Engineer: Our target, an XRE family transcriptional regulator from Bacteroidales, mixes oily and charged side chains across helices and loops. A nanobody must bury the first kind without stranding the second away from water.

Target sequence: MIRETISPVQNAGTQMSQEEKSWLNHSQMIANAMSARMKELGMTQKMLAEKMNCTQQYISKILKGRENLSLEAISKIENALYIHFLQMDE

Starting nanobody: QVQLQESGGGLVQPGGSLRLSCAASGRTSGIVAMSWFRQAPGKEREFVATARWSDGRTFYADSVQGRFTVSRDNAKNTVYLQMNSLKPEDTAVYYCAILILVSRRDFYQYWGQGTQVTVSS

Here is the predicted structure of the unmutated complex.
């Protein structure tokens, strides 16, 4: 009995009506996606920090999933790595 | 098109142990990570642990560090959560989540149905 973020009653189609983001603190999921994309692109933490105009230490904290990320920070990560978190229909 | 099935929950005394399993089935190519979250009555769902495929690392919430261990079986697309030294505060529904890369840049998260863990004397 969970509510809007909801139990995935169906797998594929249900996660998202819109940005039903669990706005929350999906920081660990974001870190996981970042790590995968960086590996795919051959991008180091230092390179990403330069692209995002932040410190390498900040990137390291994000990658550990311990950073409470603002929507602005999430958008910068999406742009820097060419990825979409929870891209939903409209 | 991914189904997650948790198992292993139950009732246990303080100080006891449980091992949760989460098996992923369906279209499971592209697994990035499998994680555990939990939700106690009246509280927000909180992160517990993750096993990450991209770098092989594991991560834990501070509240469970040293007591819980996440591990994986890649051949079975299964993640486990070994929970030791259980406390009443660990009582919650435990959810498995899986993050999958479904195209060049799109990641989707899927959630299981949850399994109840109750720690009480």

Analyst: All structures and outcomes here are computed, not measured. Numbering runs sequentially along each chain, not by an antibody scheme. Residues are the nanobody's unless I assign them to the target, and the parent is the best design so far.

Engineer: What does Val32Phe do in CDR1?

Analyst: The starting design has no reliable placement, so Val32 has no known partners. The mutant is predicted to bind worse. It also lacks a placement, leaving the cause unclear.

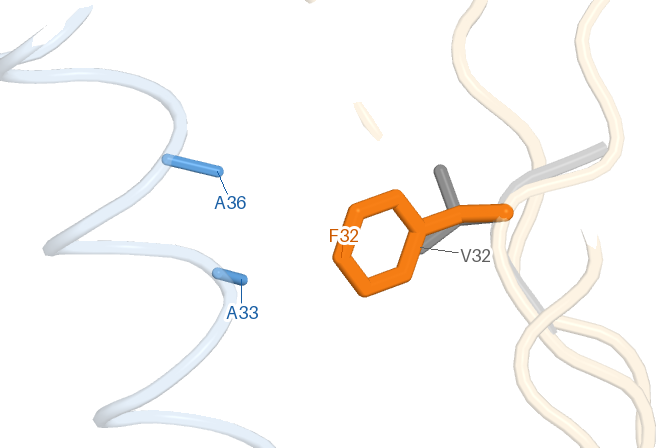
Val32Phe near target Ala33 and Ala36, with the old side chain gray, the new one orange and target residues blue. Dashes in these pictures mark polar contacts in a single prediction; the description keeps to bonds found in a majority of the models.

Engineer: And Val32Leu + Asp55Ser + Phe107Leu, one in each CDR?

Analyst: Again the original contacts are unknown. Predicted affinity falls, and no clear interface emerges to explain why.

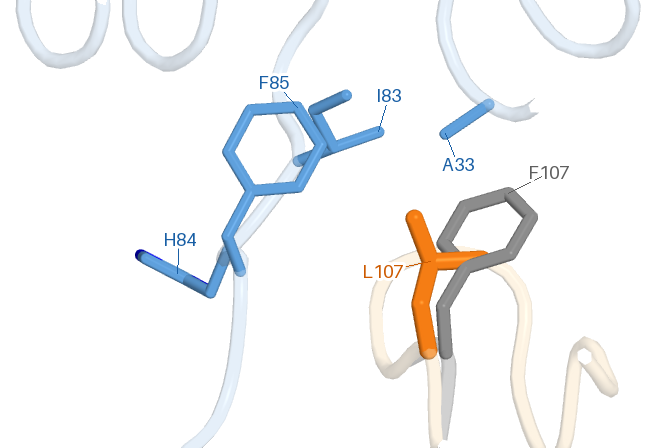
Phe107Leu with target Ala33, Ile83, His84 and Phe85.

Engineer: What about Ala33Gly + Arg104Ser + Phe107Tyr?

Analyst: These CDR1 and CDR3 residues have no established partners either. The mutant is predicted to bind worse, and its docking stays too uncertain to interpret.

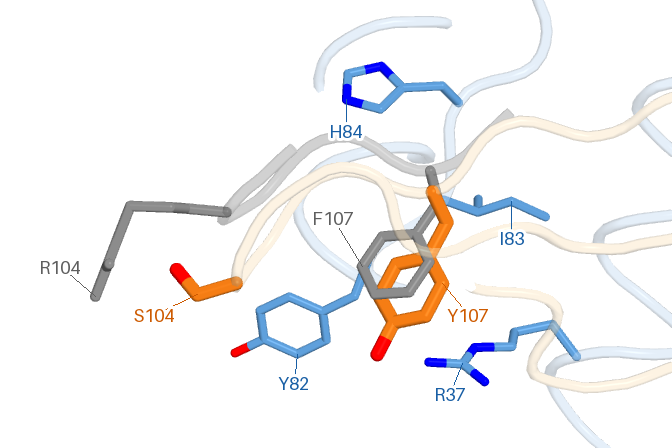
Phe107Tyr and Arg104Ser with target Arg37, Tyr82, Ile83 and His84.

Engineer: How does Ala33Phe + Leu101Lys + Arg105Lys fare?

Analyst: It adds bulk to CDR1 and charge to CDR3, with no known contacts to begin from. Predicted affinity drops. Without a settled pose, I can't assign a cause.

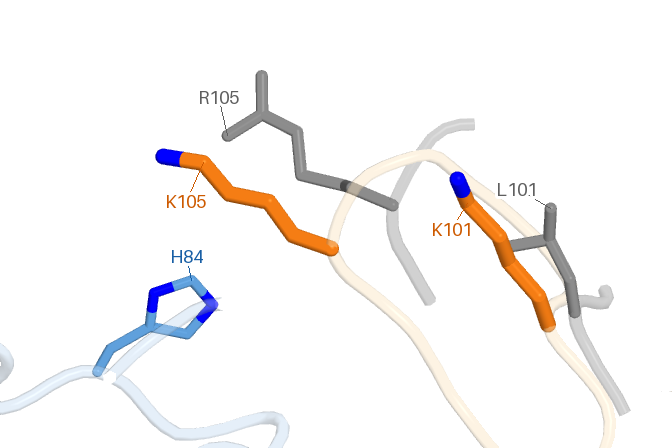
Arg105Lys and Leu101Lys with target His84.

Engineer: What about Tyr108Val + Gln109Met + Tyr110Val, at the end of CDR3?

Analyst: None of the three has a defined partner. This mutant is predicted to bind better and becomes the parent. A credible pose appears: Val108 rests against target Leu86 and Met88, Met109 against target Trp23, His26 and Met29, while Val110 makes no consistent contact. Nonpolar side chains plausibly suit these largely oily patches, though no single substitution can take credit.

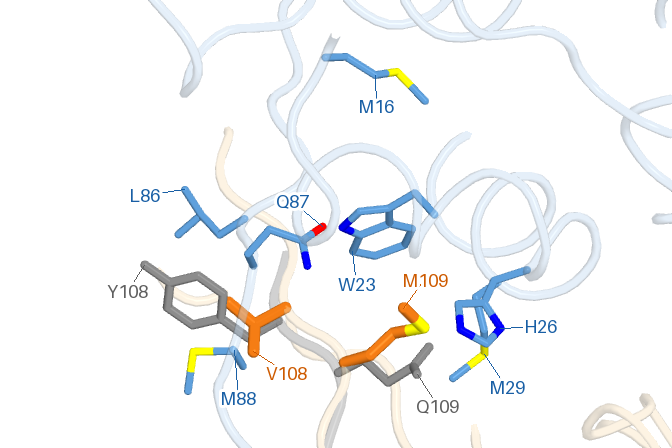
Gln109Met and Tyr108Val with target Trp23, His26, Met29, Leu86 and Met88.

Engineer: And Leu99Val + Arg105Asp + Met109Gln, all in CDR3?

Analyst: Leu99 nestles among target Trp23, Met29, Asn32 and Ala33. Arg105 lies against target Tyr82 and pairs backbones with target His84, and Met109 covers the patch just described. Predicted affinity falls sharply, and the pose is lost. Reduced hydrophobic contact or the charge reversal could be responsible.

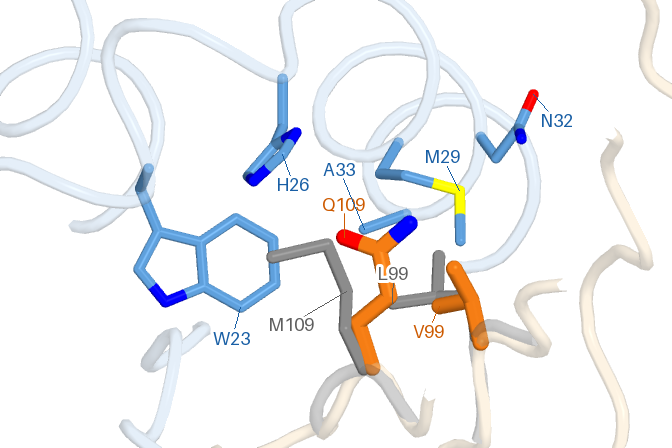
Met109Gln and Leu99Val with target Trp23, His26, Met29, Asn32 and Ala33.

Engineer: What happens with Thr50Arg + Phe59Leu + Val108Thr?

Analyst: In CDR2, Thr50 touches target Gln28 and hydrogen-bonds to target Asn32, while Phe59 meets target Gln28 and Lys64. Val108 contacts target Leu86 and Met88. The mutant is predicted to bind much worse, with no dependable placement. Arginine may crowd threonine's spot, but the other substitutions could matter too.

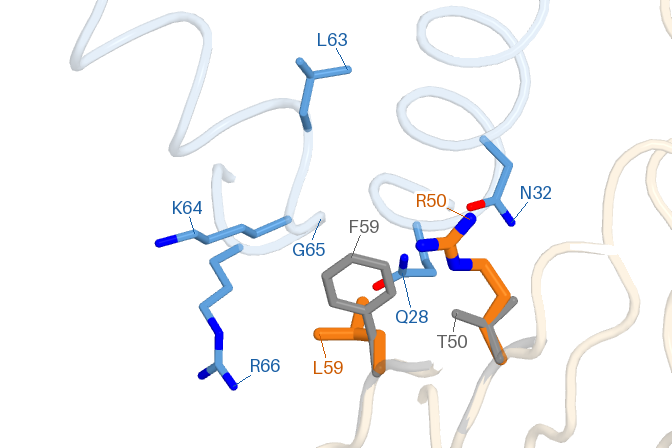
Thr50Arg and Phe59Leu with target Gln28, Asn32 and Lys64.

Engineer: What about Ala97Leu + Phe107Tyr in CDR3?

Analyst: Ala97 grazes target Met29. Phe107 contacts target Ala33, Ala36, Ile83 and Phe85, with backbone hydrogen bonds to target His84 and Leu86. Predicted affinity falls. Leu97 presses on target His26 and Met29, and Tyr107 keeps the backbone bonds but loses target Ala36. The pose shifts, pulling Phe37 off target Met29 and bringing Arg105 near target Arg37. That repulsion may help outweigh the added packing.

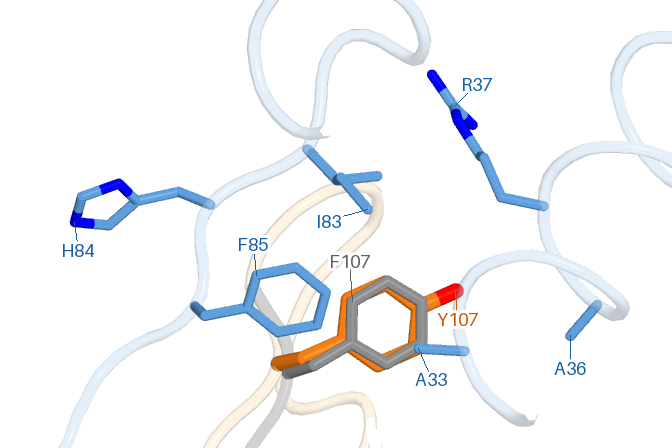
Phe107Tyr with target Ala33, Ala36, Ile83 and Phe85.

Engineer: And Arg105Thr alone?

Analyst: Arg105 has its contact with target Tyr82 and backbone bond to target His84. The mutant is predicted to bind worse, and its placement becomes uncertain. Threonine could make the same backbone bond, so arginine's side chain seems to matter.

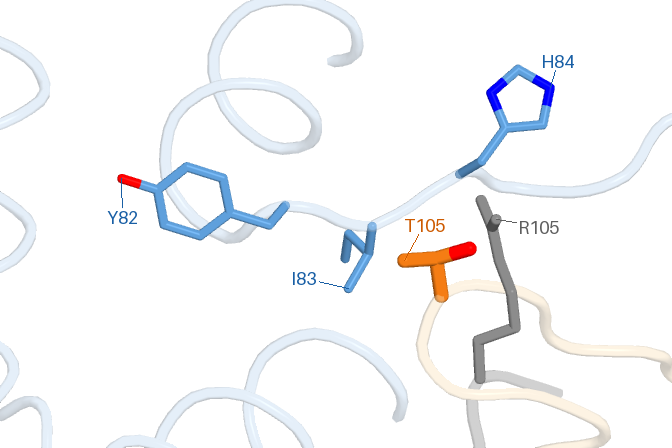
Arg105Thr with target Tyr82, Ile83 and His84.

Engineer: What does Leu99Phe do?

Analyst: Leu99 sits between target Trp23, Met29, Asn32 and Ala33. Predicted affinity plunges, and no convincing pose remains. Phenylalanine is also hydrophobic, so the trouble is probably size or shape.

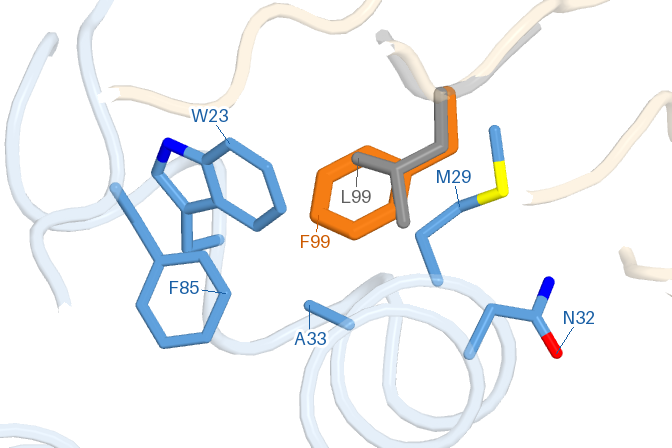
Leu99Phe with target Trp23, Met29, Asn32, Ala33 and Phe85.

Engineer: And Leu99His?

Analyst: It replaces the same leucine among the same neighbors. This mutant is predicted to bind far worse, again without a reliable pose. Both rings may fit poorly, and histidine would also bury polar atoms.

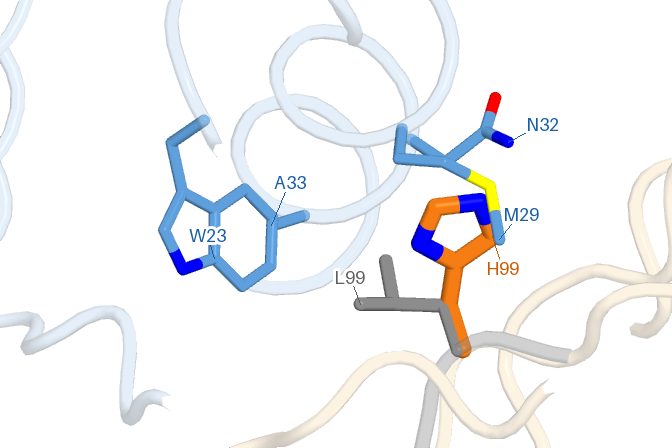
Leu99His with target Trp23, Met29, Asn32 and Ala33.

Engineer: What about Arg52Leu in CDR2?

Analyst: Arg52 touches target Asn32 and Ser35, and hydrogen-bonds to target Asn32 and the backbone of target Leu63. Predicted affinity rises greatly, making this the parent. Leu52 keeps only packing against target Asn32, but the pose shifts. The nanobody's Ser35 now hydrogen-bonds to that asparagine and Asp55 reaches target Lys39, while Ser54 loses a hydrogen bond to target Ser35. A shorter, neutral side chain may seat the nanobody more comfortably, even at the cost of arginine's bonds.

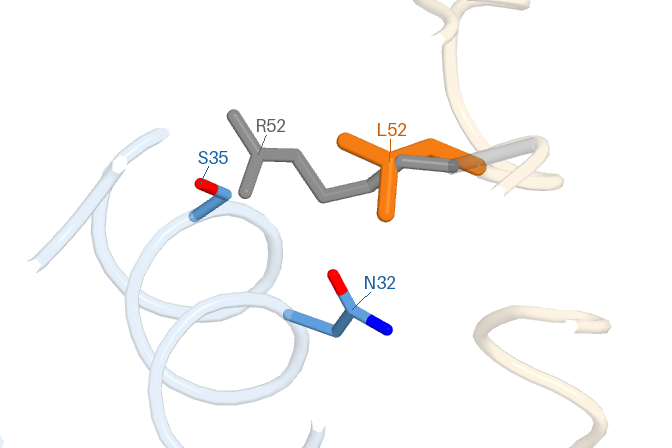
Arg52Leu with target Asn32 and Ser35.

Engineer: How does Leu101Ile + Val110Tyr fare in CDR3?

Analyst: Leu101 only brushes target Arg37, and Val110 has no consistent partner. The mutant is predicted to bind better, so both substitutions carry forward. Ile101 remains peripheral, while the restored Tyr110 reaches target Met88. Salt bridges form from Arg45 to target Glu20 and from Asp55 to target Lys39, though Val108 loses target Leu86. Tyrosine's reach plausibly helps, but neither substitution is tested alone.

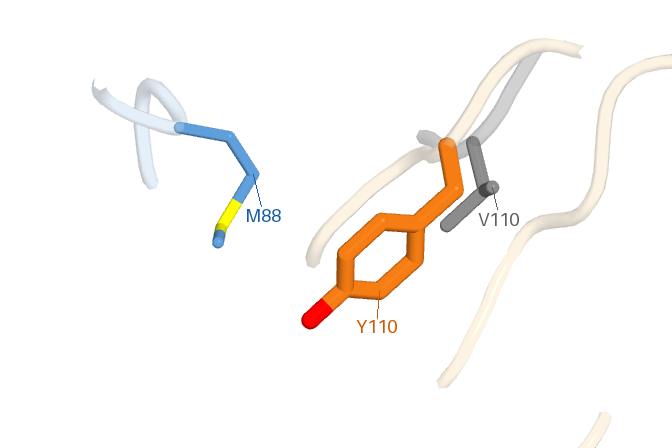
Val110Tyr with target Met88.

Engineer: And Leu99Val + Phe107Leu?

Analyst: Leu99 now contacts target Trp23, Asn32 and Ala33. Phe107 meets target Ala33, Arg37 and Ile83 and retains its backbone bonds. Predicted affinity falls steeply, and the placement is lost. Shrinking two side chains around target Ala33 probably leaves gaps.

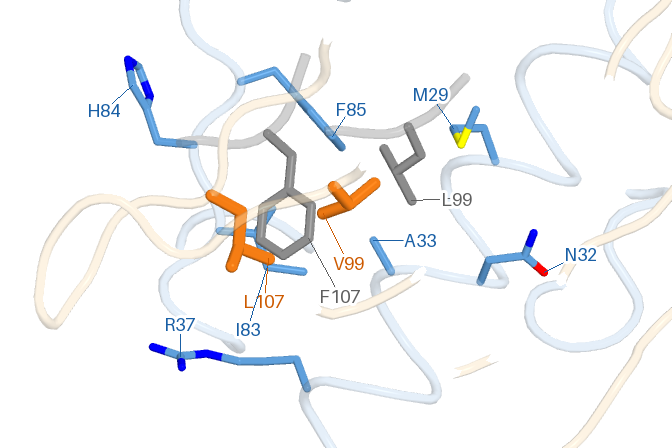
Phe107Leu and Leu99Val with target Asn32, Ala33, Arg37 and Ile83.

Engineer: What about Arg105Asp + Phe107Tyr?

Analyst: Arg105 leans on target Tyr82 and Phe107 on target Ala33, Arg37 and Ile83, and both pair backbones with the target. The mutant is predicted to bind much worse, with no trustworthy pose. Aspartate, like threonine, may be too short to cover target Tyr82, and tyrosine's hydroxyl may add a penalty.

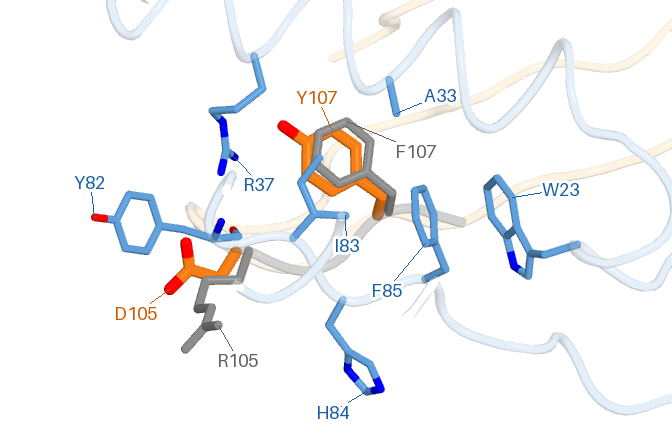
Phe107Tyr and Arg105Asp with target Ala33, Arg37, Tyr82 and His84.

Engineer: What happens with Leu52Arg + Val108Pro + Met109Gln?

Analyst: Leu52 touches target Asn32, Val108 target Met88, and Met109 target Lys21, Ser22, Trp23 and Met29. Predicted affinity drops heavily, and the docking becomes unclear. Restoring arginine undoes a favorable substitution, while proline may distort the loop and glutamine weaken hydrophobic contact.

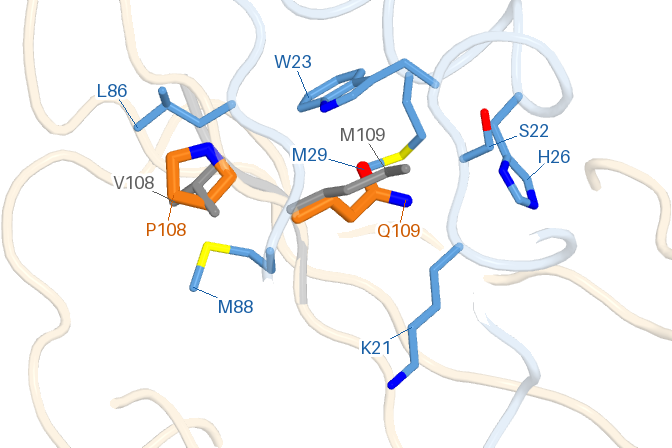
Met109Gln and Val108Pro with target Lys21, Ser22, Trp23, Met29 and Met88.

Engineer: And Asp55Phe + Asp106Glu?

Analyst: Asp55 forms a salt bridge with target Lys39. Asp106, in CDR3, hydrogen-bonds to target His84 and touches target Leu86. The mutant is predicted to bind far worse and has no settled pose. Phenylalanine cannot make the salt bridge, and the longer glutamate may misalign the hydrogen bond.

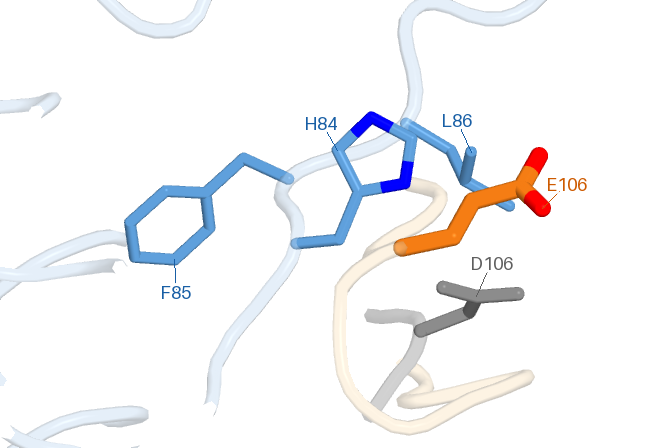
Asp106Glu with target His84, Phe85 and Leu86.

Engineer: Which design is best overall?

Analyst: The one carrying Arg52Leu + Leu101Ile + Tyr108Val + Gln109Met. It is predicted to bind far better than the start, with a confidently modelled interface.

Its sequence: QVQLQESGGGLVQPGGSLRLSCAASGRTSGIVAMSWFRQAPGKEREFVATALWSDGRTFYADSVQGRFTVSRDNAKNTVYLQMNSLKPEDTAVYYCAILIIVSRRDFVMYWGQGTQVTVSS

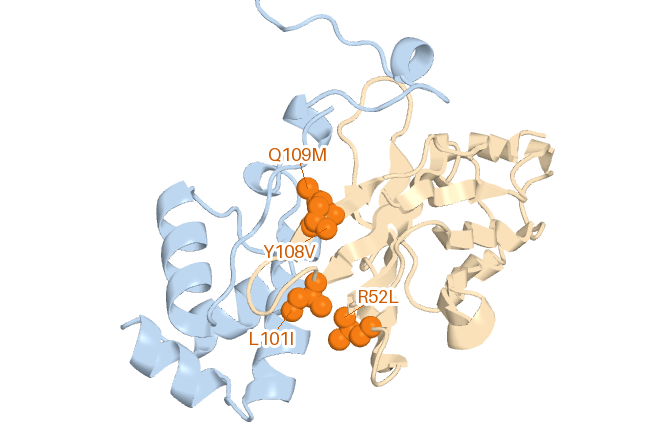
The final complex, target pale blue and nanobody pale orange, with side chains that differ from the start as orange spheres.

Engineer: So what does this target want?

Analyst: The predictions favor a largely hydrophobic CDR3: Leu99 and Met109 against target Trp23, Phe107 by target Ala33 and Ile83, and Val108 and Tyr110 on target Met88. Arg105 and Phe107 pair backbones with the target's loop at His84 and Leu86, supported by Asp106.

Around target Asn32, they favor neutral Leu52 beside the small hydrogen-bonding Ser35 and Thr50. Framework Phe37 and Trp111 cover target His26, and Arg45, Asp55 and Asp62 form salt bridges with target Glu20, Lys39 and Arg66, respectively.

The clearest things to avoid, each tested alone, are phenylalanine or histidine at 99, arginine at 52 and threonine at 105. Replacing Phe107 or making position 109 polar also looks unfavorable, though that evidence comes only from combined substitutions.